# Supplementary Note: Residue Changes in a Two-Helix Binder to a DUF6455 Family Protein

The target is a DUF6455 family protein from Paracoccaceae.

Target sequence: MFDRFKTVIQRWSQIAEIESLAERDLADLGMSRDQLISLVRLPQDLPDRVEAMGAQHGLTPLALQRDAPTWVELLSTCGHCAQRGRCAKALAQGGAEARAAREFCPNAAEFRALAQRTMAEPALPRAA

Starting binder sequence: SEEQAAELAAVEAQLWRILRRGIRRYLREEQELIDEYKALIRAADGNEAEWLQYQFAQKLKRLNQRAYRDVMREADRVIAEYEARQ

Co-folded model of the target and the binder:
């Protein structure tokens, strides 16, 4: 009962309203429609997973978020990872299992490069 | 029965009003968020502007999700009350 009403509001829960932002507003925000859609569609749990794996390389959230393109790339790579279940189990176990997960992480090379960069040129804190 | 049909129509009208009110509120809050971030991004340098764009997208997503949840909660209450009378 009321299935038609529920169908209508489920359509709203999709990102259709966000996709229809006016071009003038996007231009004033300095964004393309594709950029906005990509950022909105990132899974909610990706930041936590990237931070947990980054910690296995000795990286703080501040170091991981050194600049927006780097942060978004880490999220994108993790979002396409075929090993997410295996990674999640290893990180939940902690210790040696979490450290071993670094070996199959598709972001491993990027984390290592970022760790070296951070040692040589520490990131300035972002504004609060 | 005619009484049941009239009650169902009244409940459906109430659900439609809930949805319209929720959409109006969302669009108002969306515009406020857009205006806020236009100003912040205009004042920012390149790296700061990119972070503000990321933050805007995350806040807009959360606003949309909250608006949907609020409408659903109110609608589910109305539907549950109707079903309890059946």
């Amino acid at each position: 009962m009321f299935d038609r009403f529920k169908t209508v509001i489920q359509r709203w829960s999709q990102i259709a309203e966000i996709e229809s932002l006016a071009e003038r507003d996007l231009a004033d925000l300095g964004m393309s429609r594709d950029q906005l859609i990509s950022l909105v569609r990132l899974p909610q749990d990706l930041p936590d997973r990237v931070e947990a794996m980054g910690a296995q390389h000795g990286l703080t959230p501040l170091a991981l978020q050194r600049d927006a393109p780097t942060w978004v790339e880490l999220l994108s790579t993790c979002g396409h990872c075929a090993q997410r279940g295996r990674c999640a189990k290893a990180l939940a176990q902690g210790g040696a299992e979490a450290r071993a997960a670094r070996e199959f992480c598709p972001n491993a090379a990027e984390f290592r490069a970022l760790a070296q960069r951070t040692m040589a040129e520490p990131a300035l804190p972002r504004a609060a | 029965s005619e009484e049941q049909a009239a009650e169902l129509a009244a409940v459906e009208a109430q659900l439609w009003r809930i949805l319209r009110r929720g959409i109006r509120r969302y669009l108002r809050e969306e515009q406020e968020l857009i205006d806020e971030y236009k100003a912040l991004i205009r004042a920012a340098d390149g790296n700061e502007a990119e972070w503000l764009q990321y933050q805007f997208a995350q806040k807009l997503k959360r606003l949309n999700q909250r608006a949907y949840r609020d409408v659903m909660r109110e609608a589910d209450r109305v539907i549950a009350e109707y079903e309890a009378r059946q």

Every structure, contact and outcome described here is computed; none has been measured in the laboratory.

## The Trp71 pocket and the Leu29–Leu36 patch

Quick pass on E12D + Y54D: the pair is predicted to hurt binding badly. In the starting binder, which serves as the first reference, Glu12 on helix 1 lies against target Phe2. Tyr54 on helix 2 rests on target Leu39 and Trp71 and also hydrogen-bonds to Trp71. With both changes in place, the model no longer settles on a trustworthy arrangement, so the new contacts cannot be read. A likely factor is the loss of the Tyr54 ring, since aspartate is small and charged where the target offers a largely hydrophobic surface. The two changes are not separated, and the reference stays as it is.

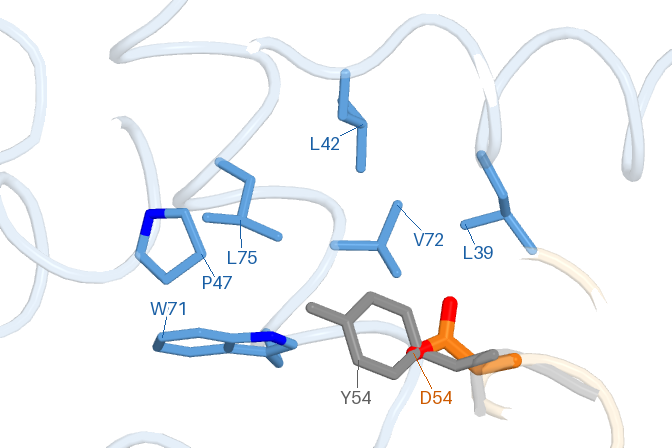
Close-up of Y54D, with the variant laid onto the earlier design's pose, showing the old side chain in gray, the new one in orange and target residues Leu39, Leu42, Pro47, Trp71, Val72 and Leu75 in blue. These views use one predicted model apiece and draw its polar contacts as dashes; the text goes by what most predictions agree on, which may be fewer bonds.

The entry for Y54V + F56N lists its predicted effect on binding as strongly unfavorable. Both residues belong to helix 2. Tyr54 has the contacts with target Leu39 and Trp71 just described, while Phe56 fills a patch made by target Leu21, Leu29 and Leu36. The variant's placement on the target is too uncertain to interpret. Valine is hydrophobic but has no ring, and asparagine is polar as well as smaller than phenylalanine, so the shared loss of aromatic surface is a reasonable suspect. How much each change contributes is unknown. The reference is unchanged.

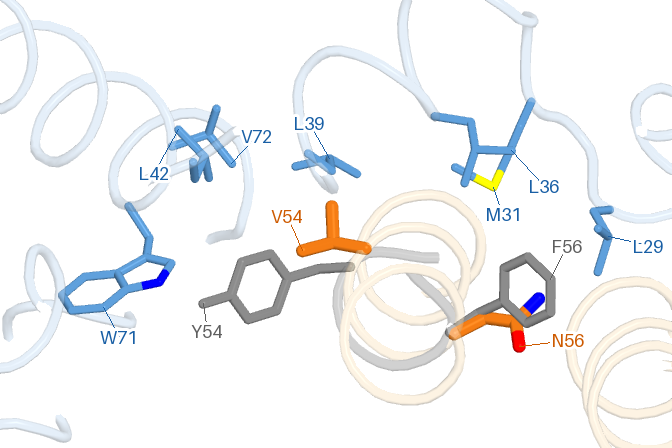
Close-up of Y54V + F56N, with the variant laid onto the earlier design's pose, beside target residues Leu29, Met31, Leu36, Leu39, Leu42, Trp71 and Val72.

## Charged and polar positions along both helices

A change is made to the binder: K38N + Y68T. The predicted outcome for binding is a steep decline. Lys38, on helix 1, forms salt bridges with target Asp25 and Asp28 and also lies against Leu29. Tyr68, on helix 2, covers target Ile9 and Ser13. No dependable complex is modelled once both are replaced. Asparagine carries no charge and cannot form those salt bridges, which probably matters, though the loss of the Tyr68 ring may matter as much. This round cannot divide the blame, and the variant is set aside.

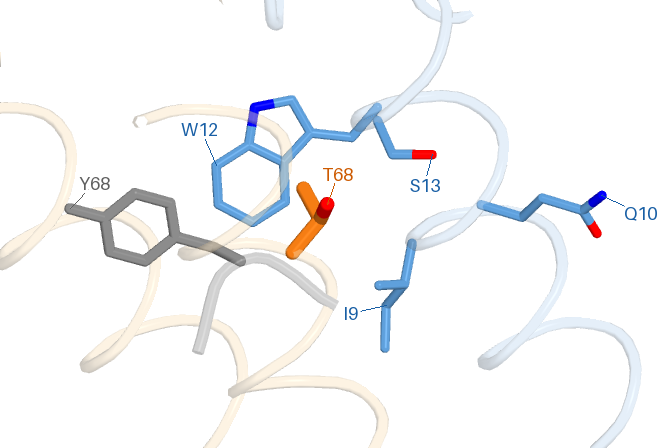
Close-up of Y68T beside target residues Ile9, Gln10, Trp12 and Ser13.

Quick pass on E50D + A57G: binding is predicted to suffer heavily. On helix 2 of the reference, Glu50 touches target Pro69 and Ala57 sits against target Leu39. Both changes trim the side chain, and aspartate even keeps the negative charge. The model nevertheless loses confidence in how the binder docks. Smaller side chains may fill these two spots less well, but the known contacts are modest and do not really account for so large a drop. The reference is kept, with the two effects still entangled.

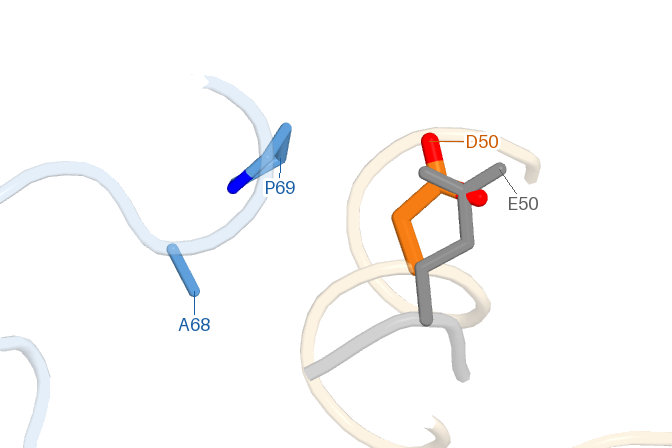
Close-up of E50D beside target residues Ala68 and Pro69.

The entry for Q58E + A75E lists its predicted effect on binding as null. Gln58, on helix 2, uses its side chain to hydrogen-bond to the backbone of target Leu39; as glutamate it has only a marginal contact there. Further along the helix, residue 75 lies against target Phe5 both as alanine and as glutamate. Elsewhere, binder Gln65 gains a hydrogen bond to target Gln44. That gain may offset the lost one, which would fit the level result. With no predicted advantage, the pair is not carried forward.

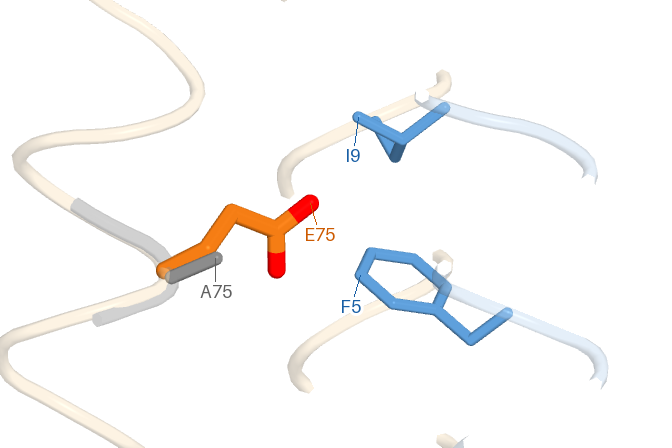
Close-up of A75E beside target residues Phe5 and Ile9.

A change is made to the binder: E12R + Q53L. The outcome for binding is, by prediction, a severe decline. Glu12 lies against target Phe2 from helix 1. Gln53, on helix 2, hydrogen-bonds through its side chain to the backbone of target Leu29 and Gly30 and also touches Met31. The modelled complex becomes unreliable with the two changes together. Leucine is close to glutamine in size but cannot hydrogen-bond through its side chain, a plausible source of trouble. The reversal of charge at position 12 could also contribute, so neither change can be singled out. The starting binder remains the reference.

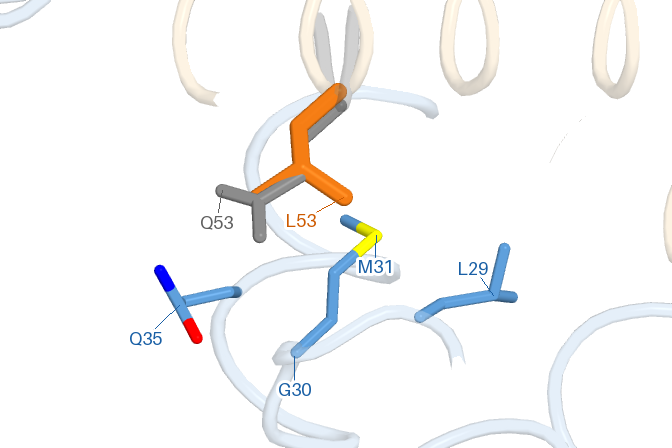
Close-up of Q53L, with the variant laid onto the earlier design's pose, beside target residues Leu29, Gly30, Met31 and Gln35.

## Around Trp12 and Glu17

Quick pass on I23K + A75S: together they are predicted to help binding. Ile23, on helix 1, rests on target Trp12. Lysine keeps that contact and adds a salt bridge with target Glu17. At position 75, serine stays against target Phe5 just as alanine did. Binder Val71 also gains contact with target Ile9, while Phe56 gives up its contact with Leu21. The new pairing of opposite charges is the likeliest reason for the gain, although A75S was never tried without it. Both changes are carried forward, and the reference now has Lys23 and Ser75.

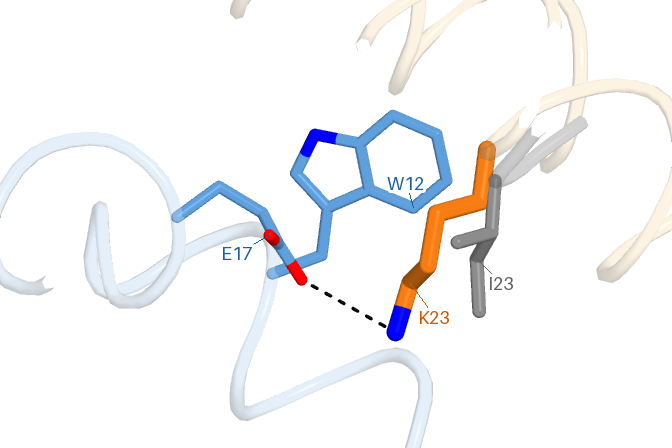
Close-up of I23K beside target residues Trp12 and Glu17.

## The outer face of helix 2, near the target's C-terminal tail

The entry for E48D lists its predicted effect on binding as null. Glu48 sits on helix 2 at the margin of the interface, with only a faint contact to target Arg126. Aspartate has the same charge on a shorter side chain, and its contact is equally faint. Binder Gln53 picks up a hydrogen bond to target Gln35, without any predicted overall benefit. A position that does so little at the interface probably has little to lose. The change is not kept.

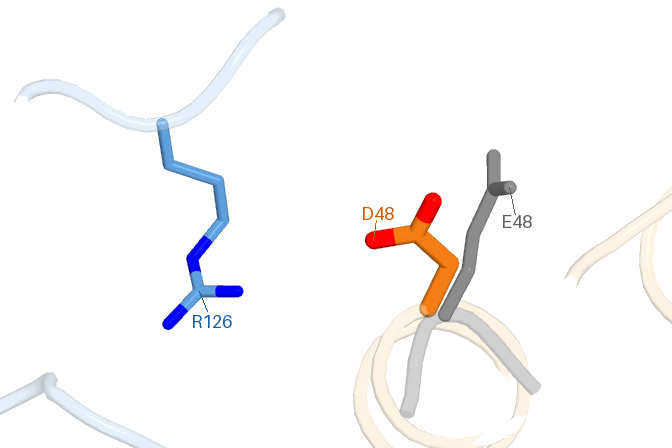
Close-up of E48D beside target residue Arg126.

A change is made to the binder: Q55L. The predicted outcome for binding is no change. Gln55 is on helix 2 but has no lasting contact with the target. Leucine comes only slightly closer, grazing Ala128 at the very end of the target chain. Extra hydrophobic surface probably earns little where there is so little to cover. The reference keeps Gln55.

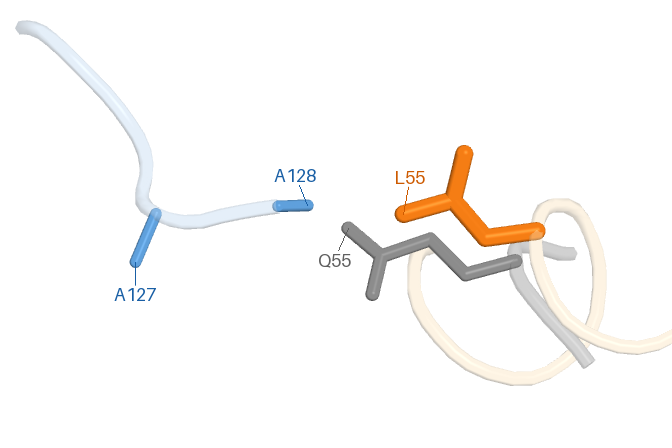
Close-up of Q55L beside target residues Ala127 and Ala128.

## The Val40–Gln44 stretch

Quick pass on K61Q: the change is predicted to help binding. Lys61, on helix 2, hydrogen-bonds through its side chain to the backbone of target Val40 and Leu42 and lies against Val40. Glutamine preserves all of this and adds contact with target Gln44. Nearby, binder Leu60 now reaches target Leu36. A neutral side chain may suit this stretch better than a positive one, given that the target's own Arg41 lies within it. K61Q joins Lys23 and Ser75 in the reference.

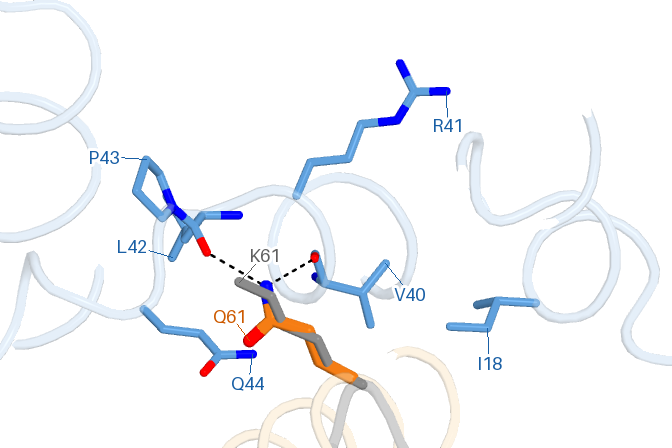
Close-up of K61Q beside target residues Ile18, Val40, Arg41, Leu42, Pro43 and Gln44.

## Leu29 and Pro69

The entry for I41V lists its predicted effect on binding as null. Ile41, near the end of helix 1, lies against target Leu29. Valine is slightly smaller and equally hydrophobic, and it leaves only glancing contacts with target Asp28 and Leu29. The weaker contact carries no visible penalty, perhaps because the loss of size is so small. Ile41 stays in the reference.

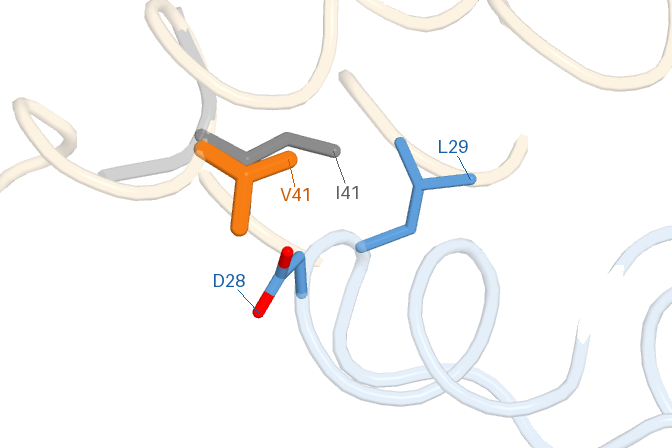
Close-up of I41V beside target residues Asp28 and Leu29.

A change is made to the binder: E50L. The predicted outcome for binding is a decline. Here position 50 on helix 2 is altered alone, and leucine touches target Pro69 just as glutamate did. The recorded difference lies elsewhere: binder Leu60 loses its contact with target Leu36. Removing the negative charge may be unhelpful, but the direct contacts do not show why. The reference retains Glu50.

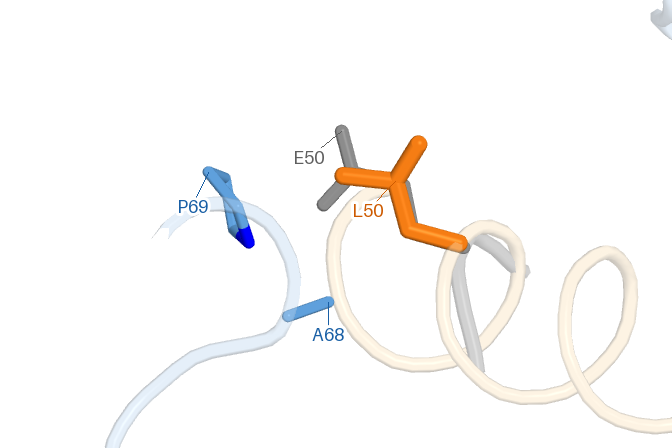
Close-up of E50L beside target residues Ala68 and Pro69.

## Return to the Val40–Gln44 stretch

Quick pass on Q61R: binding is predicted to weaken. Gln61 hydrogen-bonds to the backbone of target Val40 and Leu42 and touches Val40 and Gln44. Arginine reproduces every one of these contacts, yet Leu60 again loses its hold on target Leu36. Arginine restores a positive charge near target Arg41, which may be why it does less well than neutral glutamine. The inference is tentative because the direct contacts are the same. Gln61 remains.

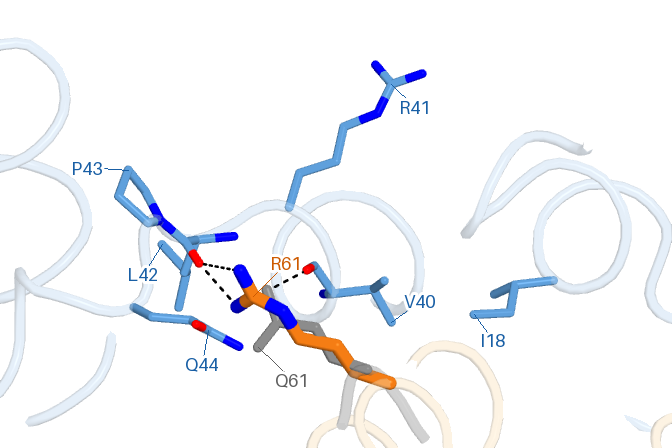
Close-up of Q61R beside target residues Ile18, Val40, Arg41, Leu42, Pro43 and Gln44.

## The Phe2–Phe5 end

The entry for L15V lists its predicted effect on binding as unfavorable. Leu15, on helix 1, touches both target Phe2 and Phe5; valine holds on to Phe5 alone. Binder Leu19 and Ser75 also lose contact with Phe5, and Glu30 loses contact with target Leu21. A new contact between Glu12 and Phe5 does not make up for this. Valine is probably too short to fill the space between the two aromatic residues. The reference keeps Leu15.

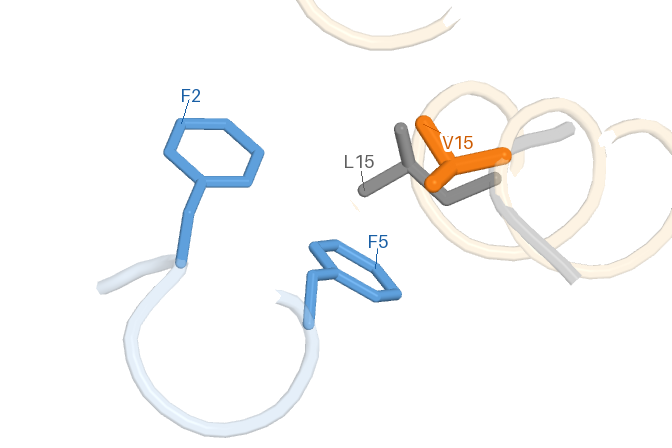
Close-up of L15V beside target residues Phe2 and Phe5.

## The Leu29–Gly30 backbone

A change is made to the binder: Q53D. The predicted outcome for binding is a sharp decline. Gln53 is the helix 2 residue whose side chain hydrogen-bonds to the backbone of target Leu29 and Gly30, with Met31 alongside. With aspartate there, the model offers no docking arrangement that can be relied on. Aspartate is shorter and negatively charged, so it is probably a poor stand-in for glutamine's longer, neutral amide. This time the change is made alone, so the loss belongs to position 53. Gln53 is retained.

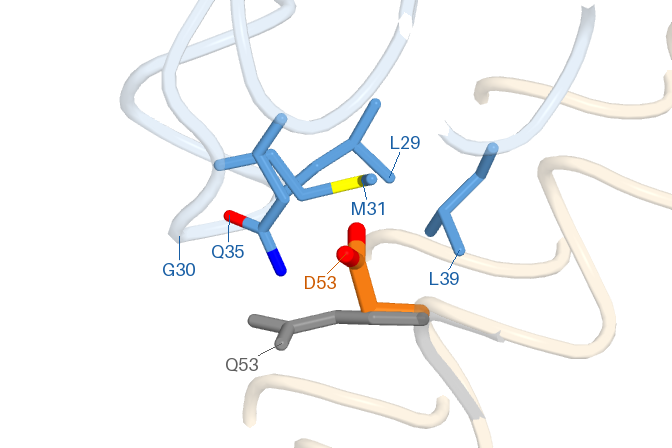
Close-up of Q53D, with the variant laid onto the earlier design's pose, beside target residues Leu29, Gly30, Met31, Gln35 and Leu39.

## The far end of helix 2

Quick pass on Y82F: the change is predicted to be neutral for binding. Tyr82 lies near the end of helix 2, against target Phe2. Phenylalanine keeps that contact and adds one with Met1, while binder Gln61 gains a hydrogen bond to target Gln44. The aromatic ring is common to both residues and probably does most of the work here, leaving the hydroxyl with little to contribute. Tyr82 stays.

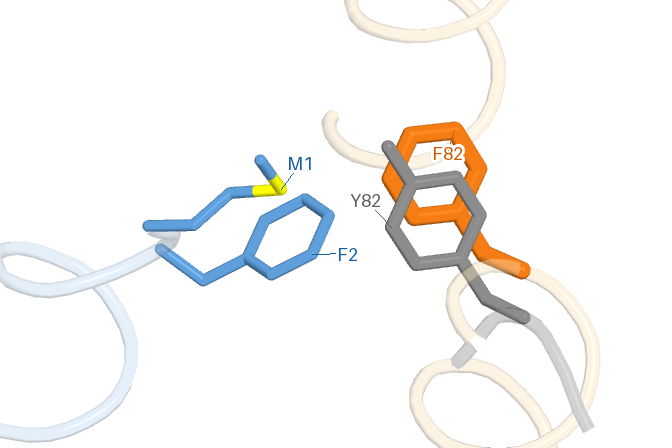
Close-up of Y82F beside target residues Met1 and Phe2.

## Glu17 and the Ile18–Leu36 patch

The entry for K23L + L60E lists its predicted effect on binding as strongly unfavorable. Lys23, on helix 1, touches target Trp12 and Glu17 and forms the salt bridge with Glu17. Leu60, on helix 2, covers target Ile18 and Leu36. The variant cannot be placed on the target with any confidence. One change removes a charge that has a partner, and the other puts a charge against hydrophobic residues; either could plausibly do harm. Their shares cannot be told apart, and the reference is unaltered.

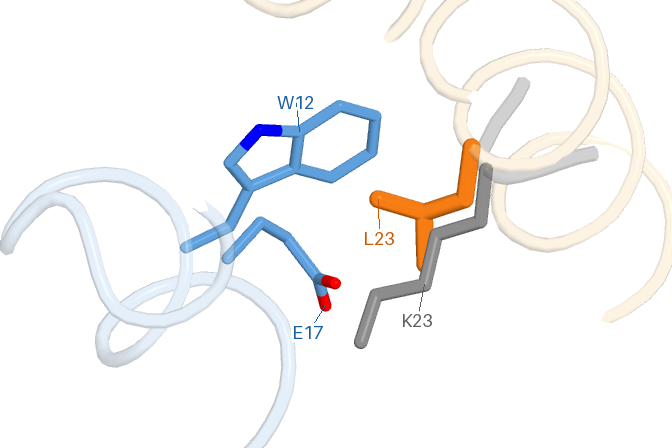
Close-up of K23L, with the variant laid onto the earlier design's pose, beside target residues Trp12 and Glu17.

## Gln44

A change is made to the binder: Q65N. The predicted outcome for binding is no change. Gln65, on helix 2, hydrogen-bonds to target Gln44. Asparagine has the same amide on a shorter side chain and barely reaches Gln44. The hydrogen bond is lost without a predicted cost, so it probably contributes little. Gln65 remains in the reference.

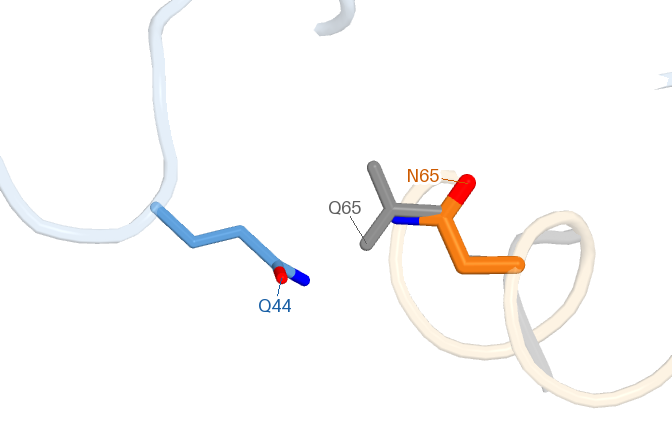
Close-up of Q65N beside target residue Gln44.

## The resulting binder

The best design is the starting binder with I23K, A75S and K61Q. It is predicted to bind far better than the starting binder, and its modelled interface is confident.

Final binder sequence: SEEQAAELAAVEAQLWRILRRGKRRYLREEQELIDEYKALIRAADGNEAEWLQYQFAQKLQRLNQRAYRDVMRESDRVIAEYEARQ

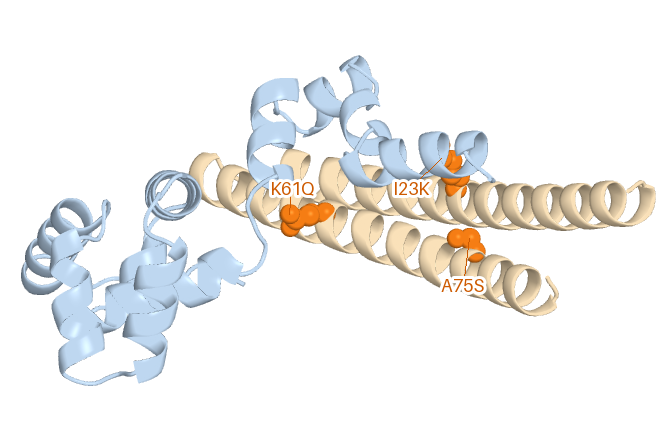
The whole final complex, with the target in pale blue, the binder in pale orange and the side chains that differ from the start as orange spheres.

## What this target wants from a binder

The predictions favor two helices that cover a largely hydrophobic surface and place a few polar side chains precisely. At the Phe2–Phe5 end, position 15 needs the full size of leucine, since valine is predicted to be worse. Position 82 appears to need only an aromatic ring. Position 75 is tolerant, though both of its changes were tested with partners.

Near Trp12 and Glu17, lysine at position 23 is favored, with its salt bridge as the probable reason. Lys38 faces Asp25 and Asp28 and is best kept, although its replacement was tested only alongside that of Tyr68. The same caution applies to Tyr54, Phe56, Tyr68 and Leu60: their aromatic or hydrophobic side chains suit their surroundings, but every test of them included a second change.

The clearest polar requirement is glutamine at position 53, where aspartate alone is predicted to be very damaging. At position 61, glutamine is favored over both lysine and arginine. Glutamate at position 50 is preferred to leucine, for reasons the contacts leave open.

Positions 41, 48, 55 and 65 accept the conservative or peripheral changes tried there, so they are unlikely places for large gains. The predictions advise against shrinking Leu15 or replacing Gln53, and they give reason for caution about placing charge against the hydrophobic patches or removing the lysines that face target acids.